# Side-chain swaps in a nanobody against a recombinase catalytic domain

The target was a resolvase/invertase-type recombinase catalytic domain-containing protein from Bacillota.

Target sequence: MEKYGYIRVSTKDQNPERQSAAFEKYGIRSENVYLDKASGKNFERPAYQKMLKMVKKGDVITIKSIDRLGRNYGEILDQWRFITKDLSAGIEVLDIIILFI

Starting nanobody, numbered sequentially rather than by an antibody scheme: EVQLVESGGGLVQAGGSLRLSCAASGRTDLTLLMGWFRQAPGKERTFVARITSAGLVTYYADSVKGRFTISRDNAKNTVYLQMNSLKPEDTAIYYCAALYLDPGLSITRYWGQGTQVTVSS

Predicted starting complex, target first:
Amino acid sequence: MEKYGYIRVSTKDQNPERQSAAFEKYGIRSENVYLDKASGKNFERPAYQKMLKMVKKGDVITIKSIDRLGRNYGEILDQWRFITKDLSAGIEVLDIIILFI
Amino acid sequence: EVQLVESGGGLVQAGGSLRLSCAASGRTDLTLLMGWFRQAPGKERTFVARITSAGLVTYYADSVKGRFTISRDNAKNTVYLQMNSLKPEDTAIYYCAALYLDPGLSITRYWGQGTQVTVSS
């Protein structure tokens, strides 16, 4: 089982090292952290796609919030289904686990 | 929307085992997390265990680690709580809970009706 982290920075958050360090505390190796930067209205996610190619059955992807999977409800649901059903991998969303402590 | 129905509660002697079930229906592919909480008489509802929708990530309250196991059967949309080495302190109403992603990207917590577990010494 490998653990991956995915970061998508916006123009408001320009410090990816802080987010990468947080993932390291969560047990995610720095080489398994993938990062995309927002670039205008183009929402291509090359690092996300590279990460998905590395992910195997039983691996776990960690993201801060659900909106890292897409810009709208349909995209988020499609990516959630792809990761959990097609890839048979887990997703952990840090912002929602606090509701179940 | 999602509906949650618990079953499997009952009376058991200390040291015994019990398995709770939580059947989910409705738009279950929009549930991000499911889990169990419990409420002892005169106390607040507290977290017991949680499991992700793929069933690959689990987390437990310290008081139940090593004794309780959460699992799920995705074909049945059902989450289980296997409770072993039960203690009188485990006596409570056990509630199934789910975090549901709404179309507006807000997250709503849904509760089941609860099932009573009573552990006698």

All structures, and every gain, loss or lack of change described here, were computed rather than measured.

## CDR3 and CDR2 at the edges of the site

Round 1 made D102E in CDR3, and predicted affinity stayed about level with the parent, meaning the best design so far. Aspartate only grazed target Y73, and the longer glutamate did the same with the same charge. The starting design remained the parent.

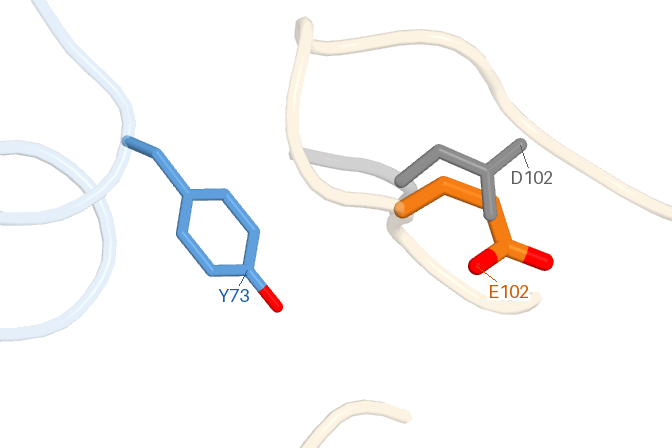
D102E beside target Y73, with the old side chain gray, the new one orange and target residues blue. Throughout, dashed lines are the polar contacts of just the one model drawn; the description keeps to bonds found in a majority of the models.

In round 2, L56A in CDR2 left computed binding essentially unchanged and was not kept. Leucine had rested against target G58 and A89, whereas alanine only brushed M1, G58, V60 and G90. Binder R109 also lost its packing against target F100. The leucine's contacts apparently contributed little.

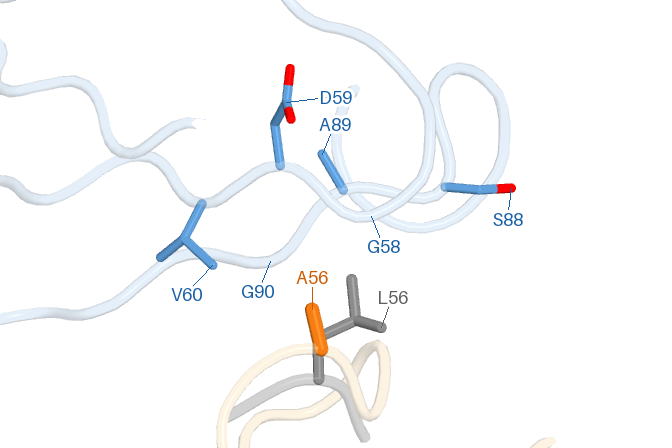
L56A near target G58, V60, A89 and G90.

Round 3 introduced Y100R in CDR3, which increased predicted affinity and became the parent. Tyrosine had no consistent partner, but the long, flexible arginine hydrogen-bonded to target Y73. Binder L30 gained target W80, and binder L101 replaced L105 against target I76, while binder R109 left target F100. The benefit may have come from both the polar contact and this repacking.

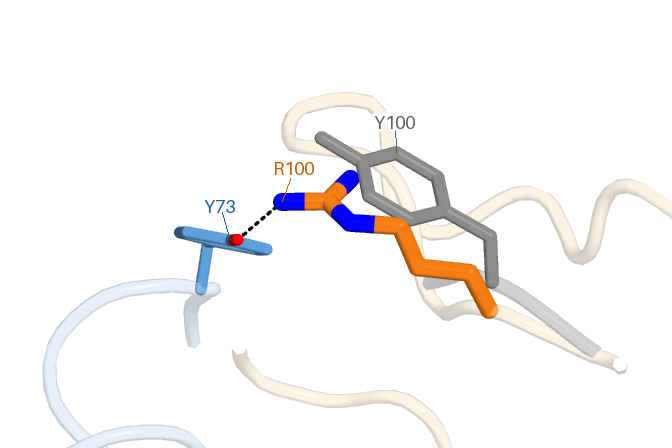
Y100R with target Y73.

## CDR1 and CDR3 against the target helices

The CDR1 pair D29T/L30R in round 4 was predicted to destabilize the complex and was dropped. Position 29 lost its faint contact with target L77 and R81. R30 kept the leucine's packing on target Y73 and L77 and hydrogen-bonded to Y73, but lost W80. Binder R100 gave up its own bond to Y73, and new hydrogen bonds from binder S53 and L101 did not compensate. A charged side chain may suit this greasy helix face poorly, though the swaps were not separated.

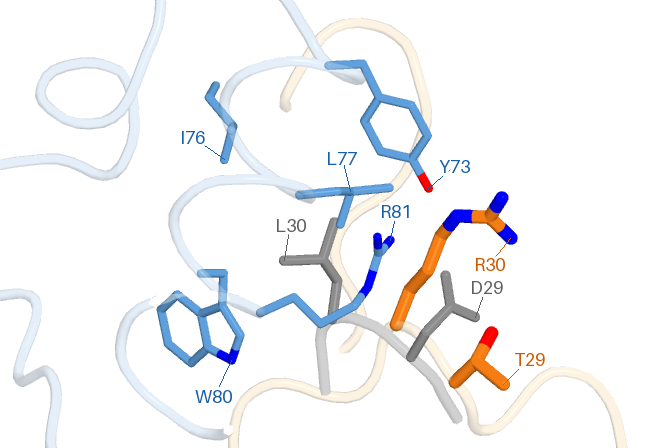
D29T/L30R against target Y73, L77, W80 and R81.

Computed binding went down with L99F in CDR3 in round 5, so the parent stood. Leucine had contacted target L99 and F100, while phenylalanine kept only F100. Binder A97 lost target F100, framework F47 lost target I101, and binder R109 lost its hydrogen bond to the target L99 backbone. The rigid ring probably displaced its neighbors.

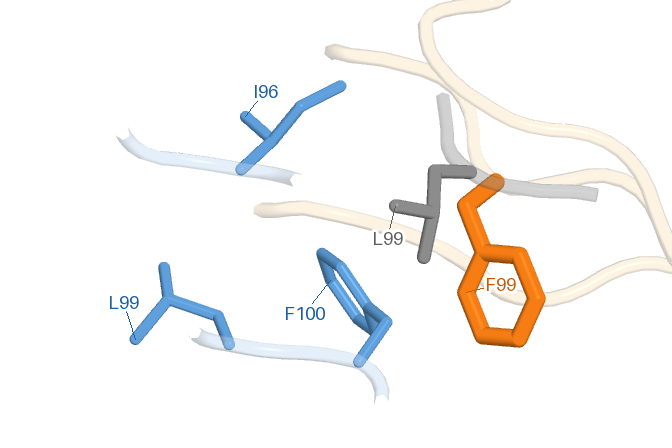
L99F among target I96, L99 and F100.

Round 6 combined CDR1 and CDR3 swaps as L32V/R109Y, which lowered predicted affinity and was discarded. Valine still met target W80 and I96, and tyrosine preserved the hydrogen bond to the target L99 backbone. The only loss was between binder L99 and target L99. Shorter valine may have filled its space less well, but the contacts did not identify the cause.

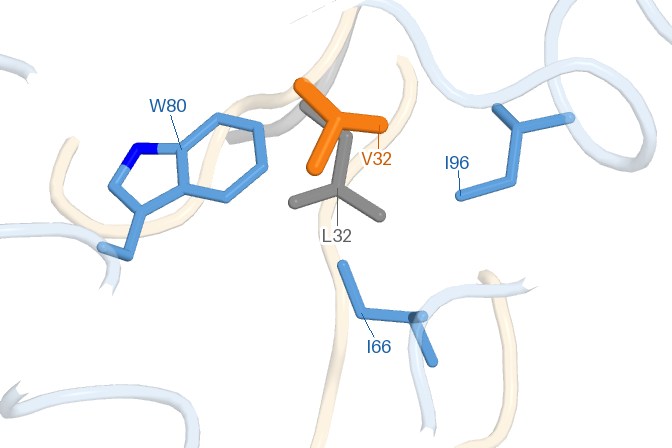
L32V near target I66, W80 and I96.

L32K/L99A, in round 7, was expected to hurt severely and was set aside. The parent's L32 lay against target W80 and I96, and its L99 against target L99 and F100, but the variant could not be placed reliably on the target. Burying a lysine charge among nonpolar residues is usually costly, although this round alone could not distinguish that from the smaller side chain at 99.

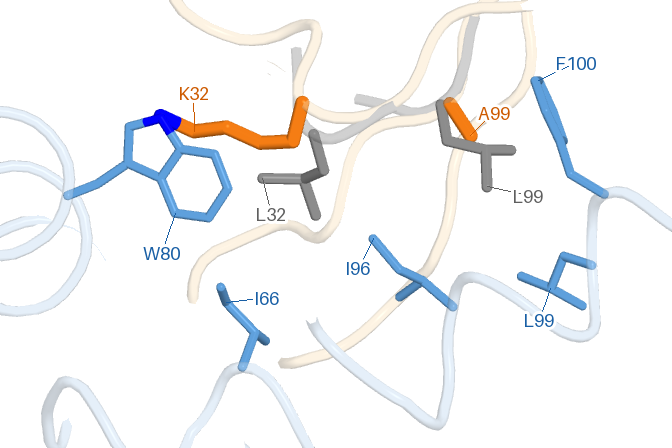
L32K/L99A laid onto the earlier design's pose, with target I66, W80, I96, L99 and F100.

Round 8 tested L30I in CDR1, with no appreciable effect on computed binding, and leucine was retained. Isoleucine covered the same target residues, Y73, L77 and W80, and binder L105 regained target I76. This surface seemed to accept either branching pattern in a nonpolar side chain of this size.

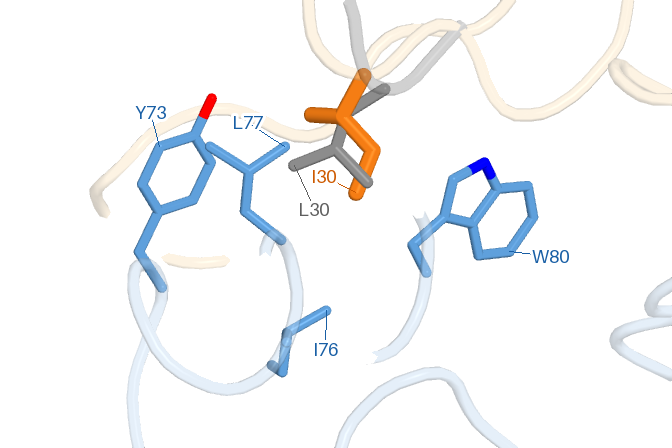
L30I against target Y73, I76, L77 and W80.

In round 9, D29L in CDR1 was predicted to be roughly neutral and was not adopted. Aspartate had skimmed target L77 and R81, and leucine skimmed Y73 instead. Binder R100 and P103 lost their contacts with target Y73, while the binder L30 backbone hydrogen-bonded to it. Binder S53 also bonded to target W80, and A54 reached target T84. These shifts may have canceled out, and the acidic charge appeared dispensable.

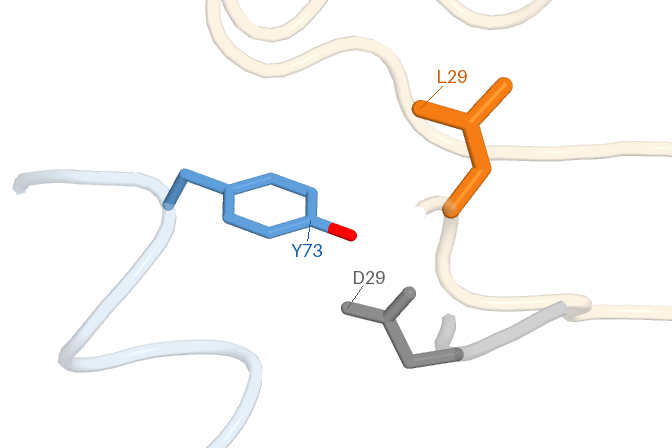
D29L beside target Y73, with the old binder laid onto the new pose.

Predicted affinity also held steady for R109M in CDR3 in round 10, leaving the parent in place. Methionine exchanged the arginine's hydrogen bond to the target L99 backbone for packing on target F100, and framework F37 gained target I101. Nonpolar contact seemed an even trade for the polar one.

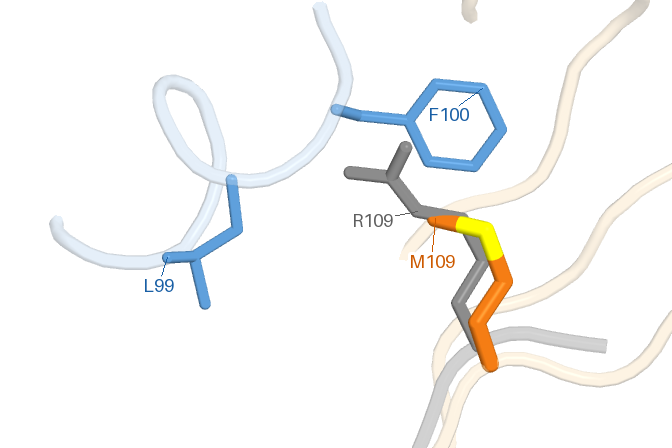
R109M beside target L99 and F100.

## CDR2 and the hydrophobic center

Round 11 paired CDR1 and CDR2 swaps as M34V/A54T, which was predicted to stabilize the complex and became the parent. Position 34 was only marginally in touch with target F100 before and after. Alanine 54 had grazed target A89 and G90, whereas the larger threonine packed against T84 and G90. Filling that gap was a plausible explanation, but neither swap was tested alone.

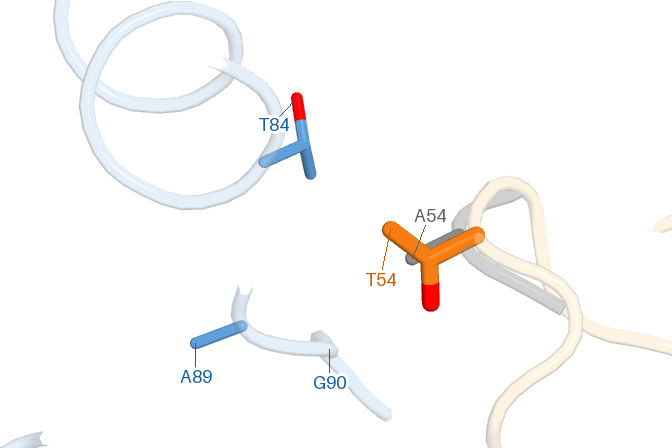
A54T among target T84, A89 and G90.

L99A by itself, in round 12, made little difference to computed binding and was not kept. In this parent, binder L99 contacted target I96, L99 and F100. Alanine retained only F100, while binder V57 gained target E92. The full leucine was therefore not essential, which pointed toward L32K as the main problem in round 7, although the parent had since changed.

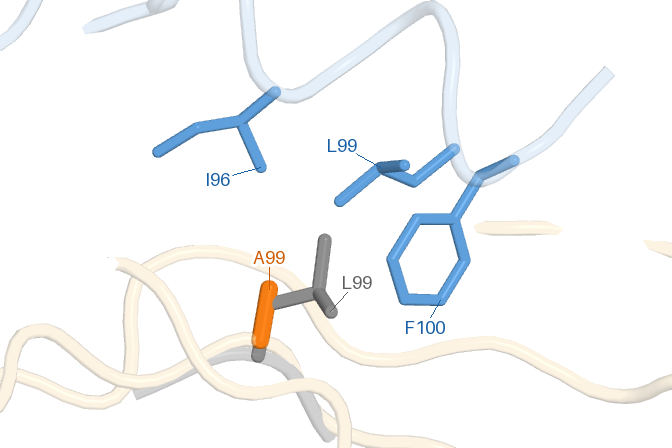
L99A facing target I96, L99 and F100.

Round 13 made L101M in CDR3, and predicted affinity decreased, so leucine stayed. Both side chains packed against target I66, Y73 and I76, and the contacts did not explain the decline. Branched leucine may fit this patch more snugly than flexible methionine.

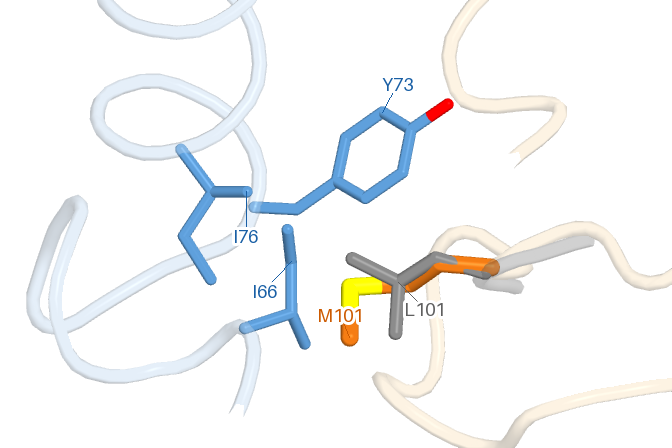
L101M against target I66, Y73 and I76.

With L99G in round 14, computed binding fell sharply and the parent was retained. Glycine replaced the leucine's packing with glancing contact to target I96 and F100, though binder I107 picked up target L99. Since alanine had been tolerated, the penalty may reflect a looser CDR3 backbone or the loss of the last side-chain carbon against target F100.

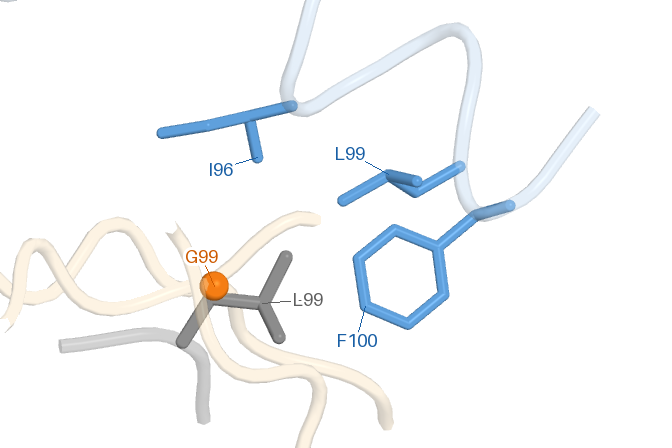
L99G with target I96, L99 and F100.

T52G in CDR2, the swap in round 15, was expected to help and was carried forward. Threonine had only just reached target I91, and glycine made no persistent contact. Binder V57, however, gained packing against target E92. Removing the side chain may have let CDR2 settle against the target strand, but the same V57 contact had accompanied a neutral result in round 12, so it was an incomplete explanation.

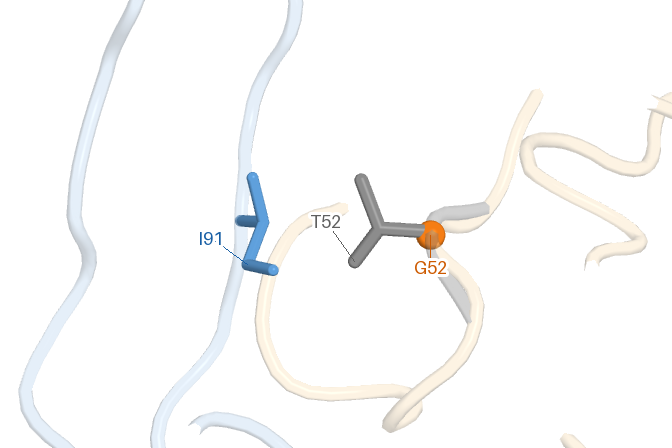
T52G near target I91.

Round 16 tried L56I/L99Y, which was predicted to destabilize the complex strongly and was rejected. Isoleucine still met target G58 and A89, and tyrosine still met target I96, L99 and F100. Binder R50 lost its hydrogen bond to the target F100 backbone, instead forming a salt bridge with E92 and packing on I97. As with L99F, binder F47 lost target I101 and binder A97 lost target F100. That repetition suggested crowding by an aromatic ring at 99, without excluding a contribution from L56I.

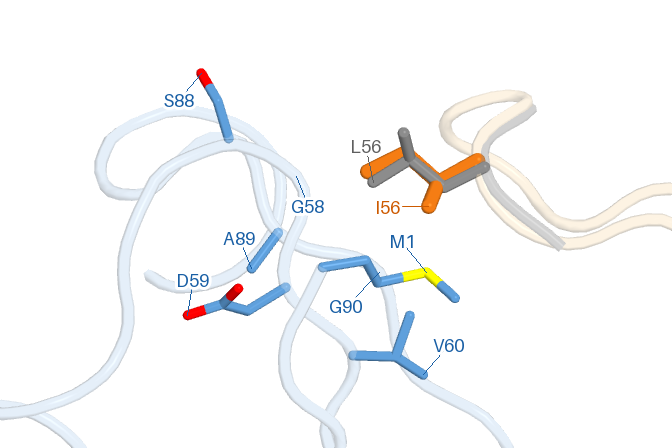
L56I near target G58, V60, A89 and G90.

## The CDR1 and CDR3 leucines

Computed binding declined in round 17 with the CDR1 pair L30F/L33M, which was not retained. Phenylalanine added target I76 to the leucine's contacts with Y73, L77 and W80, while methionine kept target I96 and F100 but lost I97. Binder L101 lost target I76, and it replaced binder R100 in hydrogen-bonding to Y73. Binder V57 also left target E92. The ring may have taken space from L101, though L33M could equally have been responsible.

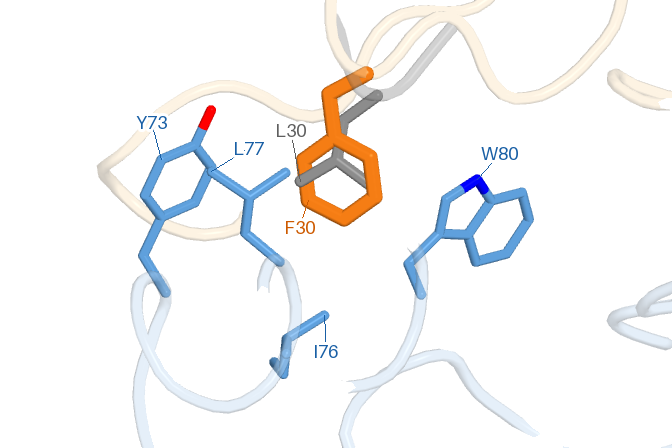
L30F against target Y73, I76, L77 and W80.

In round 18, L30Q/L33V was expected to hurt, and the parent was kept. Polar glutamine held target L77 but lost Y73 and W80, and the shorter valine held target F100 but lost I96 and I97. Binder R100 again lost target Y73, and L101 lost I76. Gains that included a salt bridge from binder R50 to target E92 did not offset this. Thinner hydrophobic coverage was the likely cause, though its division between the swaps was unknown.

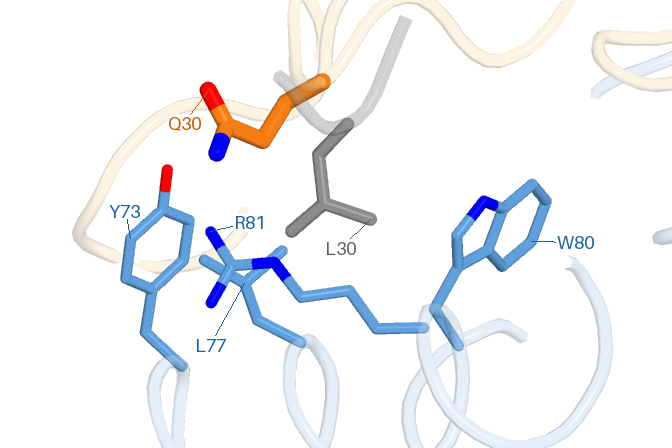
L30Q near target Y73, L77, W80 and R81.

Round 19 returned to L99G, now in the parent carrying T52G, and predicted affinity decreased, though less steeply than before. Leucine's packing on target I96, L99 and F100 shrank to a faint touch on F100. Glycine was thus unfavorable in both backgrounds, and leucine was kept.

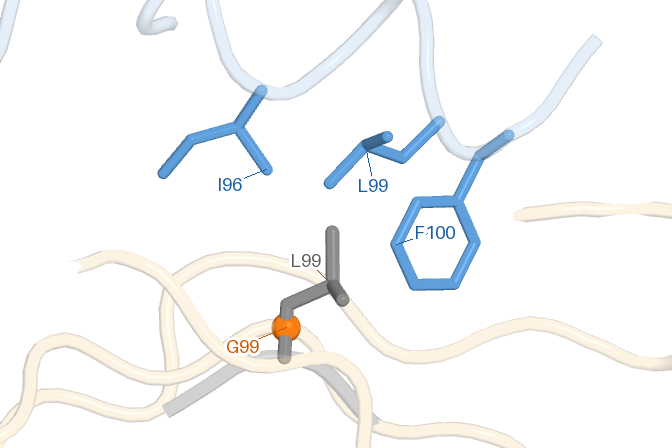
L99G beside target I96, L99 and F100.

## The resulting interface

The best design was the round 15 parent, carrying M34V/T52G/A54T/Y100R. Its predicted affinity was far above that of the starting nanobody, and its interface was modelled with confidence.

Final sequence: EVQLVESGGGLVQAGGSLRLSCAASGRTDLTLLVGWFRQAPGKERTFVARIGSTGLVTYYADSVKGRFTISRDNAKNTVYLQMNSLKPEDTAIYYCAALRLDPGLSITRYWGQGTQVTVSS

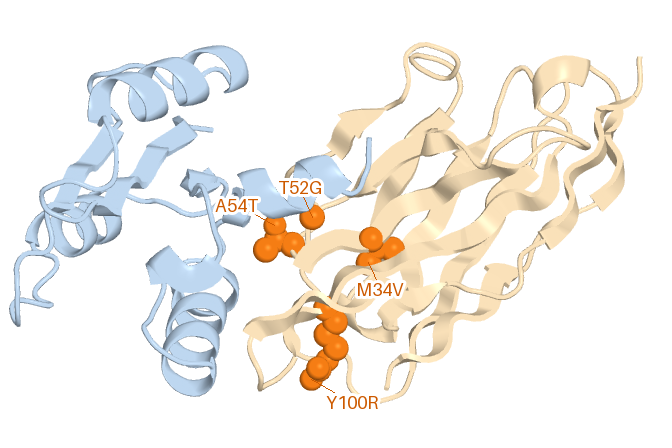
The whole final complex, with the target pale blue, the binder pale orange and side chains that differ from the start shown as orange spheres.

The predictions favored aliphatic coverage of the target's hydrophobic surface. Target Y73, L77 and W80 suited leucine or isoleucine at binder position 30, and target I66, Y73 and I76 preferred leucine to methionine at 101. Binder L32 and L33 covered target W80, I96, I97 and F100, and every variant that altered either fared worse, always alongside another swap. Target F100 was enclosed by binder F37, F47, R50, A97, L99 and R109, with leucine or alanine acceptable at 99.

Around that core, the predictions favored arginine at binder position 100 to reach target Y73, glycine at 52, and threonine at 54 against target T84, the last tested only with valine at 34. Binder positions 29, 56, 102 and 109 tolerated the single swaps tried. The choices to avoid were glycine or an aromatic ring at 99 and, on the evidence of paired swaps, charged or polar side chains at 30 and lysine at 32.